A minibinder against an Alicyclobacillus thioesterase

The target, a thioesterase from Alicyclobacillus: MTTKTQIEILVRSTEIDVNGHVNNAKYLEYLEWGREDWYEQLGLDYQTLKDMDIVTVVAHISADYKAEAIQNDRLRIITWLDSVRNTSMTMKQTINNQHDVVVLEATVVIVTVSASSHEKIRVPDQIRSLV

The starting binder, 69 residues long: DSIIRQAILNVEGHELIVTFIKLESGRVVANIKVDGKHYFYDSEEALQKLDLSDAMKARILRTQREVFQ

The site is built from several parts of the target. Leu42 and Leu130, both in helices, offer nonpolar surface, with Gln41, Gly43, Leu44 and Ser129 beside them. Thr48, Asp51 and Met52 form a helical patch of mixed polarity, Asp125 and Gln126 add a polar one, and the N-terminal residues Met1 to Lys4 lie in a loop.

The binder meets this surface mostly with its strands. Its Ile4, Thr19, Ile21 and Asn31 gather around target Leu42, while its Ile21 and Leu23 reach target Leu130. Binder His38 and Phe40 cover the two patches, and binder Ser2 lies along the target's N-terminus.

None of these binders has been made or assayed, and all structures and outcomes are computed. Each variant is compared with the current lead, initially the starting design, and every change is in the binder.

1. F40Y adds a hydroxyl to a ring that rests on target Asp125 and Gln126. The calculation disfavors it. Tyr40 keeps both contacts and gains a hydrogen bond to target Ser129, so the contacts alone do not explain the loss. Possibly the new bond fails to repay the cost of taking the hydroxyl out of water.

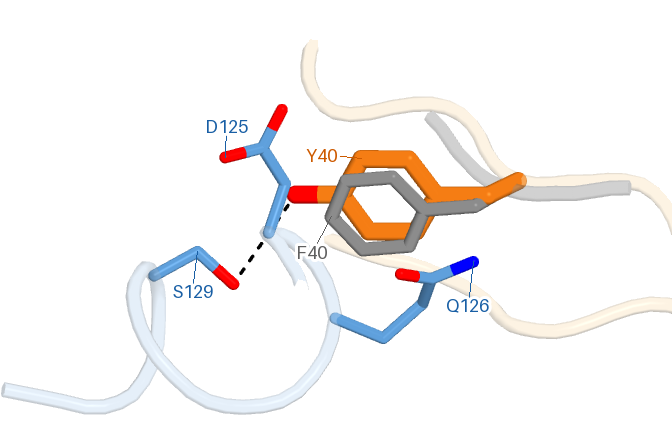
F40Y beside target Asp125, Gln126 and Ser129, with the old side chain gray, the new one orange and target residues blue. The close-ups each come from a single predicted structure, whose polar contacts are dashed; only those that persist from model to model count as bonds in the text.

2. S2N+G36A alters two loops. Ser2 hydrogen-bonds to the backbone of target Thr2 and to Thr3, and Gly36 grazes target Asp51. The pair is predicted to be neutral and is not kept. Asn2 preserves the backbone pairing and the bond to Thr3, trading the other bond to Thr2 for packing, while Ala36 stays peripheral. The preserved pairing may explain the tolerance.

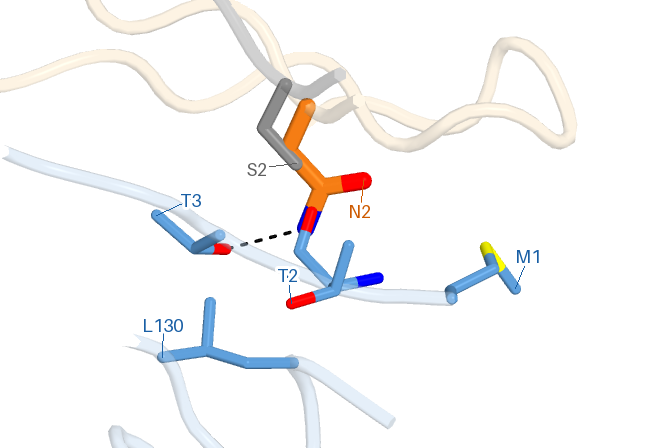
S2N with target Met1, Thr2 and Thr3.

3. S2F+N31S replaces the same serine along with Asn31, which bonds to the backbone of target Leu42 and leans on target Leu44. By the model, this variant is much less likely to bind. It cannot be placed reliably on the target. Phenylalanine lacks Ser2's hydroxyl, and serine may be too short to make Asn31's bond; either could be responsible.

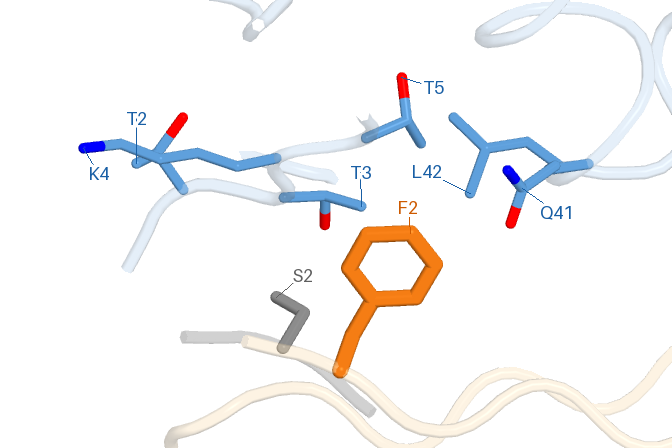
S2F with target Thr2 through Thr5, Gln41 and Leu42.

4. In I4N+E24H, the outgoing Ile4 touches target Thr3, Gln41 and Leu42, and Glu24 lies against target Met1. The changes are predicted to be deleterious. Both new residues make only glancing contact, Asn4 with target Thr5, Gln41 and Leu42, and His24 with Met1. A polar amide is probably a poor partner for leucine, although the two effects cannot be separated.

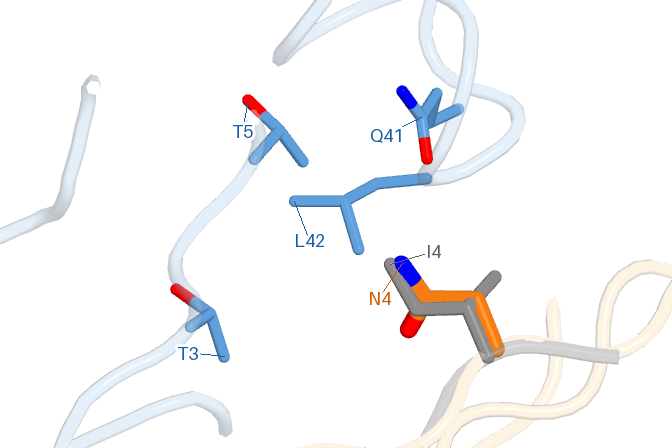
I4N among target Thr3, Thr5, Gln41 and Leu42.

5. L23Y puts an aromatic ring in the second strand, where Leu23 meets target Leu130. It is strongly disfavored by the calculation, and no dependable complex emerges. Since the change stands alone, the loss belongs to this position. A long, rigid phenol may not fit where two leucines pack together.

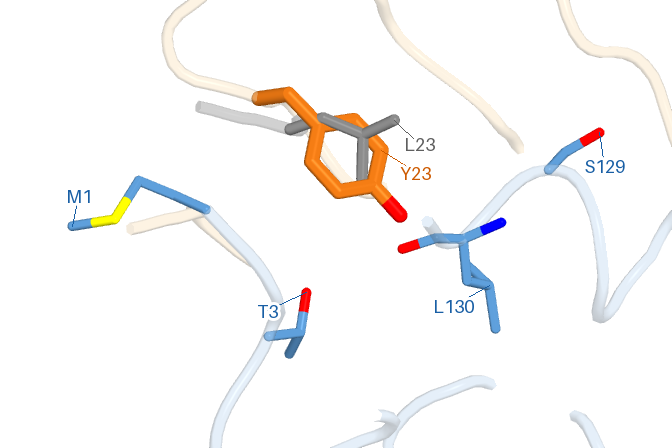
L23Y near target Met1, Thr3, Ser129 and Leu130.

6. T19V+V29L acts on neighboring strands. Thr19 sits on target Leu42 and Gly43, whereas Val29 scarcely reaches target Ser129 and Leu130. The calculation favors the pair, which becomes the current lead. Val19 keeps the threonine's contacts with a methyl in place of the hydroxyl, and the longer Leu29 settles against Ser129 and Leu130. Binder Arg27 loses its bond to the Ser129 backbone. Better cover of the target's leucines plausibly outweighs that loss, though neither change is tested alone.

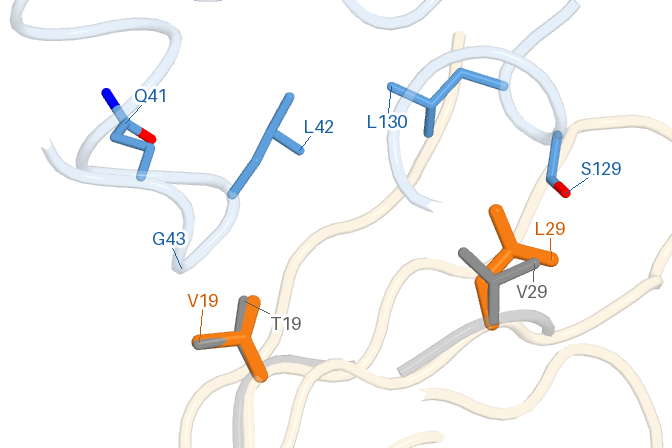
T19V+V29L with target Leu42, Gly43, Ser129 and Leu130.

7. Q6R changes a first-strand glutamine that has no lasting contact with the target. It is predicted to be beneficial and joins Val19 and Leu29 in the current lead. Arg6 lies against target Gln41 and hydrogen-bonds to its backbone. The longer side chain appears to bring another part of the strand within reach, and its positive charge may also suit nearby target Glu40.

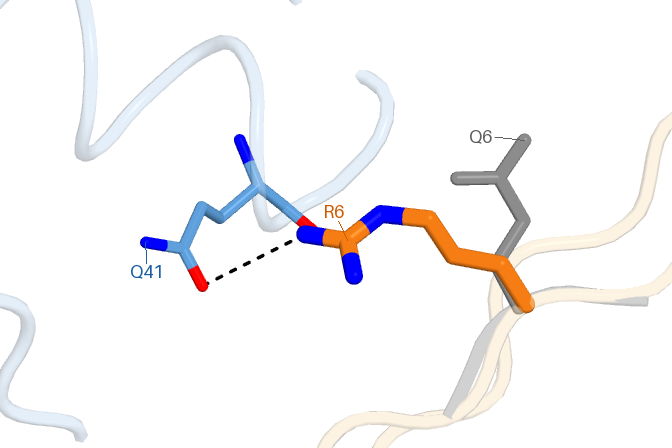
Q6R beside target Gln41.

8. E24F+H38M replaces Glu24, on target Met1, and His38, which contacts target Thr48, Asp51 and Met52 and hydrogen-bonds to the aspartate. The model finds binding less likely. Phe24 still touches Met1, and Met38 retains Thr48 and Met52 but loses Asp51. Binder Asn31 now meets target Gln126, and binder Lys33 bonds to Thr48. These gains may not make up for the histidine's bond, which methionine cannot reproduce.

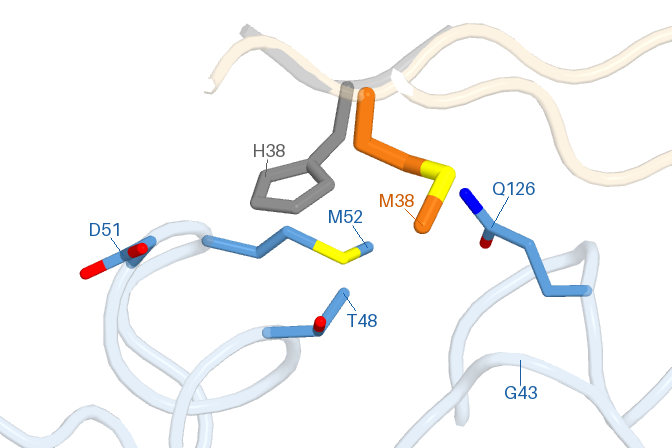
H38M facing target Thr48, Asp51 and Met52.

9. R6Y+D42S exchanges the arginine on target Gln41 and a loop aspartate that just brushes target Ser129. The variant is disfavored by the calculation. Tyr6 reproduces both the packing and the backbone bond at Gln41, and Ser42 remains marginal, but binder Ile4 loses touch with Gln41. The ring may disturb its neighbor, or the altered charges may matter.

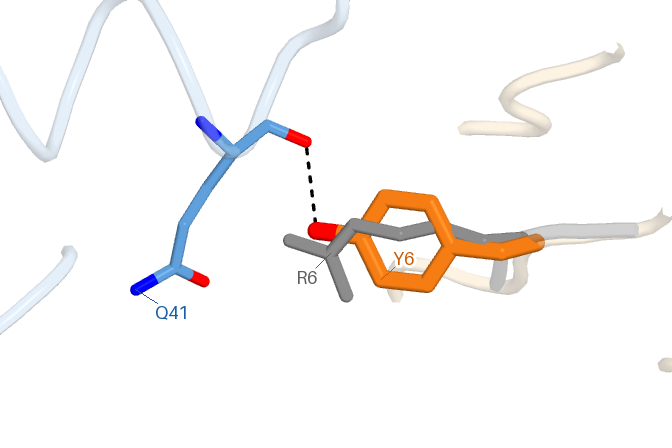
R6Y beside target Gln41.

10. H38S+F40Y changes two fourth-strand residues, His38 on target Thr48, Asp51 and Met52, and Phe40 on target Asp125 and Gln126. The predicted effect is strongly deleterious. Ser38 hardly reaches even Thr48, while Tyr40 again bonds to target Ser129. Binder Lys33 gains a bond to Thr48, and binder Arg6 stops packing against target Gln41. Uncovering the histidine's patch probably adds to the penalty seen with F40Y alone.

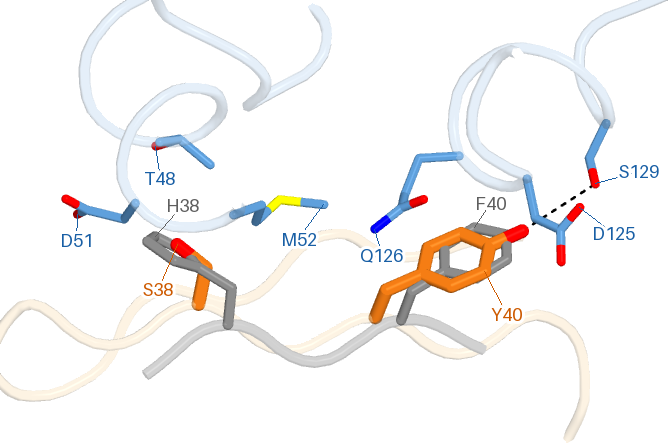
H38S+F40Y with target Thr48, Asp51, Met52, Asp125, Gln126 and Ser129.

11. E24Q+H38V neutralizes the glutamate next to target Met1 and puts a short branched residue in place of the histidine bonded to target Asp51. This variant is less likely to bind, by the model. Gln24 keeps Met1, and Val38 touches only target Thr48 and Met52. Binder Lys33 bonds to Thr48 and forms a salt bridge with Asp51, and binder Asn31 reaches target Gln126. Even a salt bridge does not rescue the pair, perhaps because histidine supplies packing and a polar bond together.

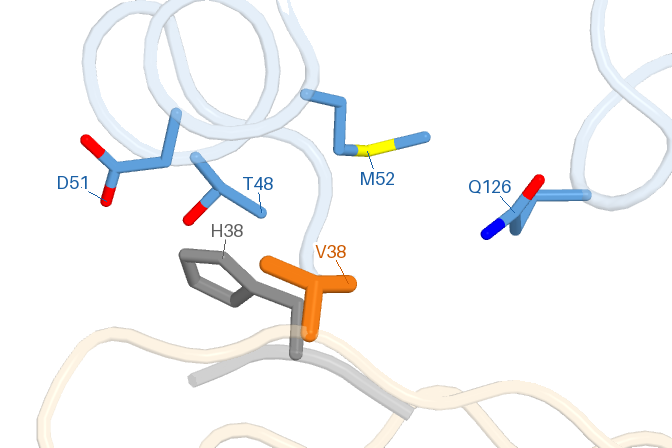
H38V facing target Thr48, Asp51, Met52 and Gln126.

12. D1R+E24L removes two acidic loop residues: Asp1, in faint contact with target Thr2 and Lys4, and Glu24, against target Met1. The calculation disfavors the combination. Arg1 finds no steady partner, and Leu24 only skims Met1. Repulsion between the arginine and target Lys4 could contribute, as could the weakened contact with Met1.

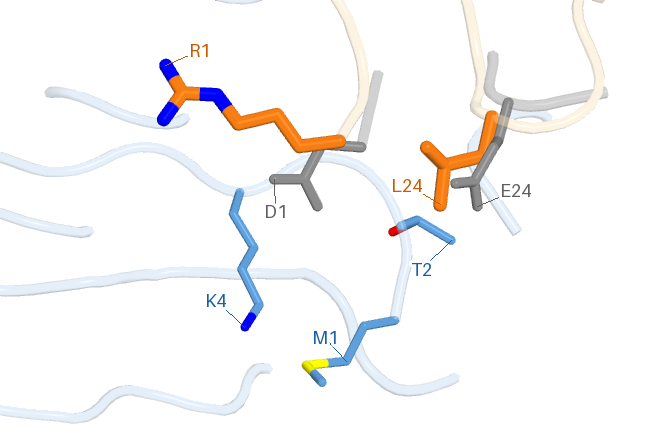
D1R+E24L with target Met1, Thr2 and Lys4.

13. I21L+E24V swaps Ile21, which spans target Leu42 and Leu130, for its isomer, and again replaces the glutamate on target Met1. Binding becomes much less likely in the model. Val24 keeps Met1, but Leu21 holds only Leu42, and binder Leu29 also loses Leu130. Binder Arg27 regains its bond to the backbone of target Ser129. The likeliest cause is poorer cover of Leu130, suggesting that branching matters here as well as hydrophobicity.

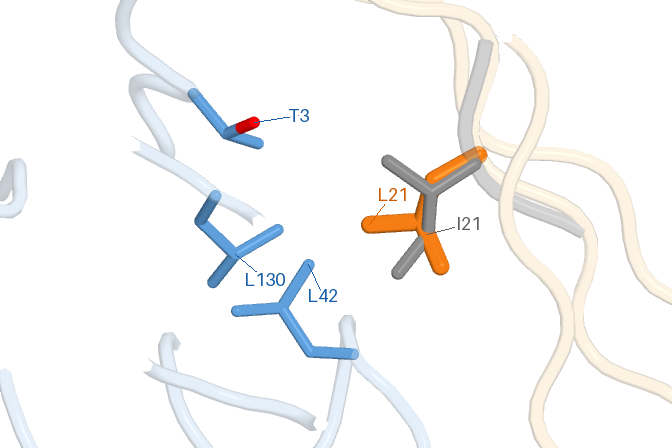
I21L with target Thr3, Leu42 and Leu130.

14. E24P+F40Y introduces proline where Glu24 meets target Met1, and tyrosine where Phe40 meets target Asp125 and Gln126. Together they are predicted to be deleterious. Pro24 makes little contact with Met1, Tyr40 adds its usual bond to target Ser129, and binder Arg6 lets go of target Gln41. Since F40Y is disfavored by itself, the proline's share is uncertain.

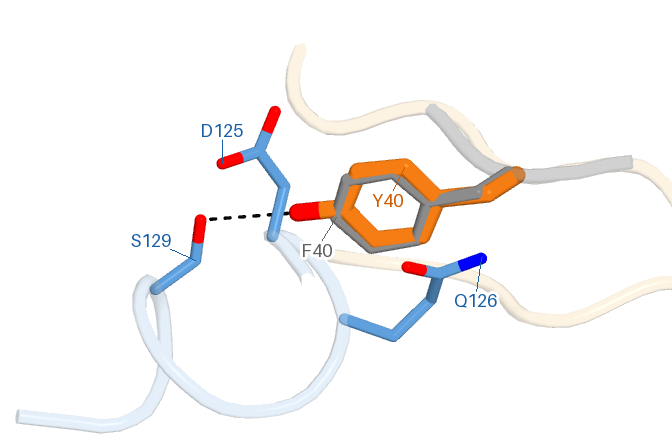
F40Y in the Pro24 variant, with target Asp125, Gln126 and Ser129.

15. I4W+R6Y places two aromatic residues on the first strand, where Ile4 contacts target Gln41 and Leu42 and Arg6 bonds to the Gln41 backbone. The calculation strongly disfavors this variant and yields no trustworthy arrangement of the two proteins. Tyr6 is compatible with a complex in variant 9, so suspicion falls on the bulk of tryptophan, alone or crowded by the tyrosine.

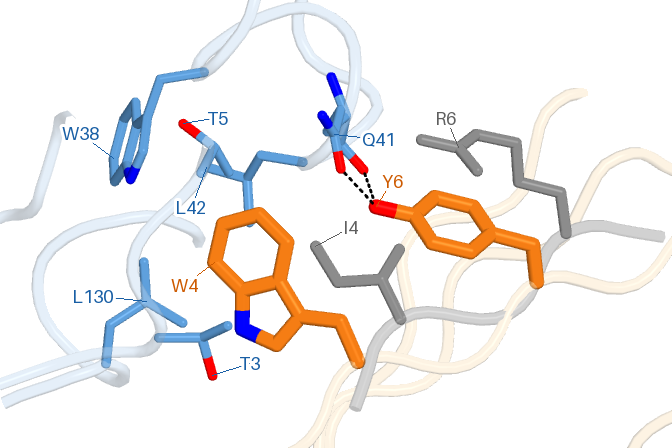
I4W+R6Y near target Thr3, Trp38, Gln41 and Leu42.

16. R6K substitutes another long, positive side chain for the arginine on target Gln41. The prediction is neutral, and the current lead keeps arginine. Lys6 still lies against Gln41 but makes no backbone bond. Considered with Tyr6, which keeps that bond in a disfavored pair, this suggests that reach and charge count for more than the bond itself.

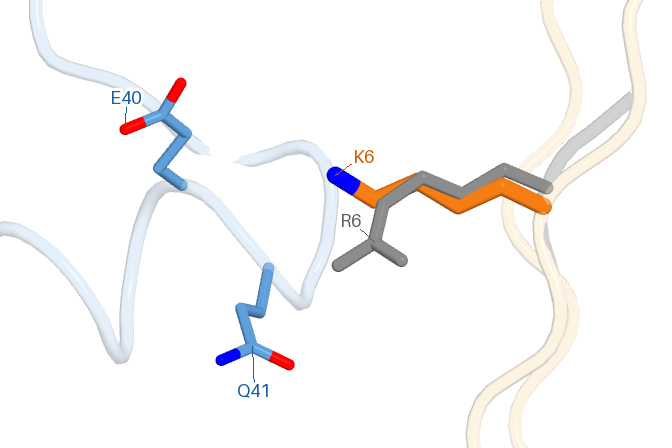
R6K beside target Glu40 and Gln41.

17. D1N+R62K changes the terminal aspartate, which grazes target Thr2 and Lys4, and a helical arginine with no steady target contact. The variant is more likely to bind, by the model, and becomes the current lead. Asn1 packs against Lys4 and hydrogen-bonds to its backbone, while Lys62 stays out of the interface. An amide can donate a hydrogen bond where a carboxylate cannot, making Asn1 the more plausible contributor, although it is not isolated.

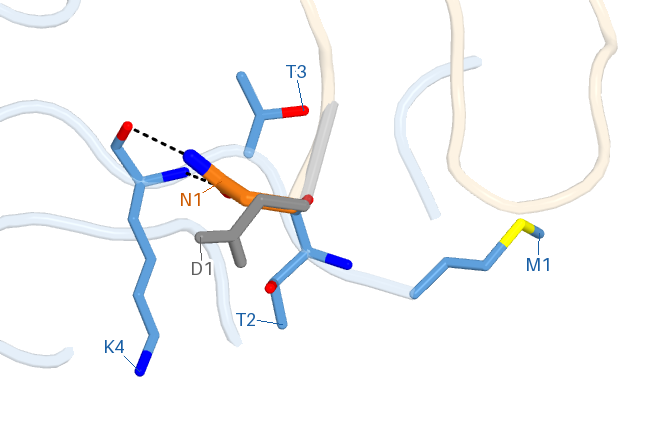
D1N alongside target Met1 through Lys4.

18. E24M+F40Y pairs methionine at the contact with target Met1 and tyrosine at the contact with target Asp125 and Gln126. A large deleterious effect is predicted. Met24 retains only a trace of the Met1 contact, and Tyr40 once more bonds to target Ser129. Both changes may carry a cost, but the contacts do not explain the size of the loss.

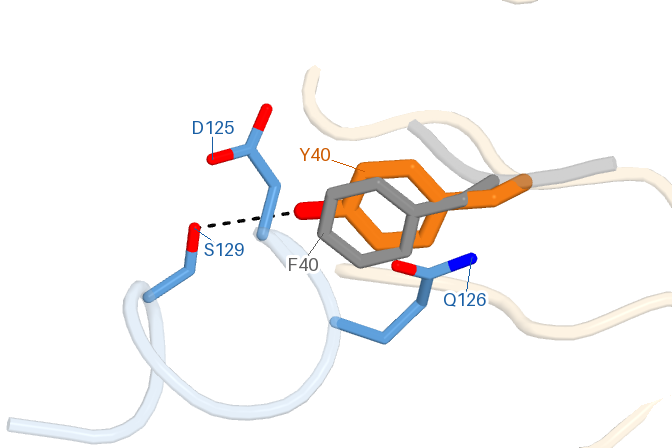
F40Y in the Met24 variant, with target Asp125, Gln126 and Ser129.

19. N31D+H38E puts acids in place of Asn31, bonded to the backbone of target Leu42, and His38, bonded to target Asp51. The pair is heavily disfavored by the calculation, and its position on the target is too uncertain to read contacts from. Carboxylates would probably be poor partners for a backbone carbonyl and an aspartate, both of which accept hydrogen bonds, and Glu38 may also repel Asp51.

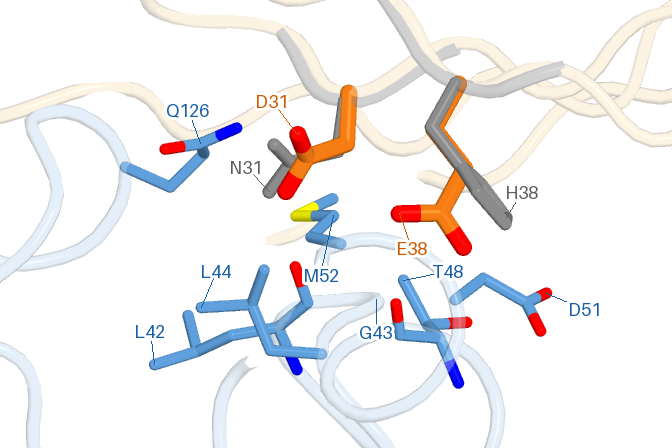
N31D+H38E laid onto the earlier design's pose, with target Leu42, Leu44, Thr48, Asp51 and Met52.

The best design overall is variant 17, carrying D1N+Q6R+T19V+V29L+R62K: NSIIRRAILNVEGHELIVVFIKLESGRVLANIKVDGKHYFYDSEEALQKLDLSDAMKARILKTQREVFQ

By the model, it is far more likely to bind than the starting design, and its interface is predicted with confidence.

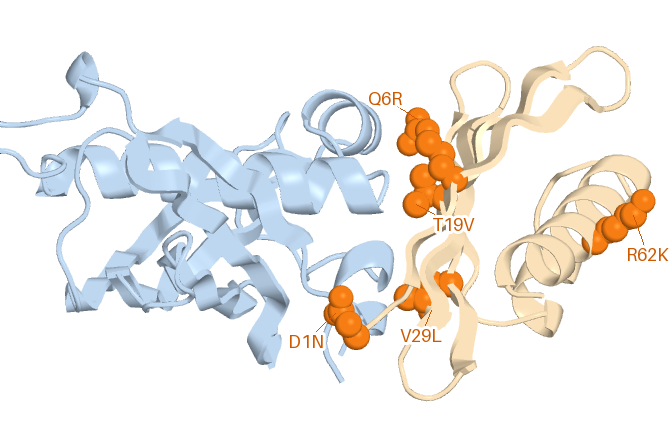
The final complex, with the target pale blue, the binder pale orange and side chains that differ from the start as orange spheres.

The predictions favor a binder that covers target Leu42 and Leu130 with closely fitted aliphatic side chains: Ile4 and Val19 on the first, Leu29 on the second, and Ile21 across both. Variants with asparagine or tryptophan at binder position 4, or leucine at 21, fare worse, each alongside a second change. Tyrosine at 23 is strongly disfavored alone, even though Leu23 is not among the final design's steady contacts.

Around this center, the model prefers small polar residues that bond to the target's backbone, with binder Asn1 at target Lys4, Ser2 at target Thr2 and Asn31 at target Leu42. Asparagine also appears tolerable at position 2. Position 6 does about equally well with arginine or lysine, although its contact with target Gln41 does not persist in the final complex. On the binder's fourth strand, the preference is for His38, which both packs and bonds at target Asp51, and for the plain ring of Phe40 on target Asp125 and Gln126.

The same predictions argue against tyrosine at binder position 40 and paired acids at 31 and 38. Binder Glu24 is best left against target Met1, since every variant replacing it is disfavored, though none tests it alone. An added hydrogen bond or salt bridge is no assurance of better predicted binding here, especially when existing packing is lost along the way.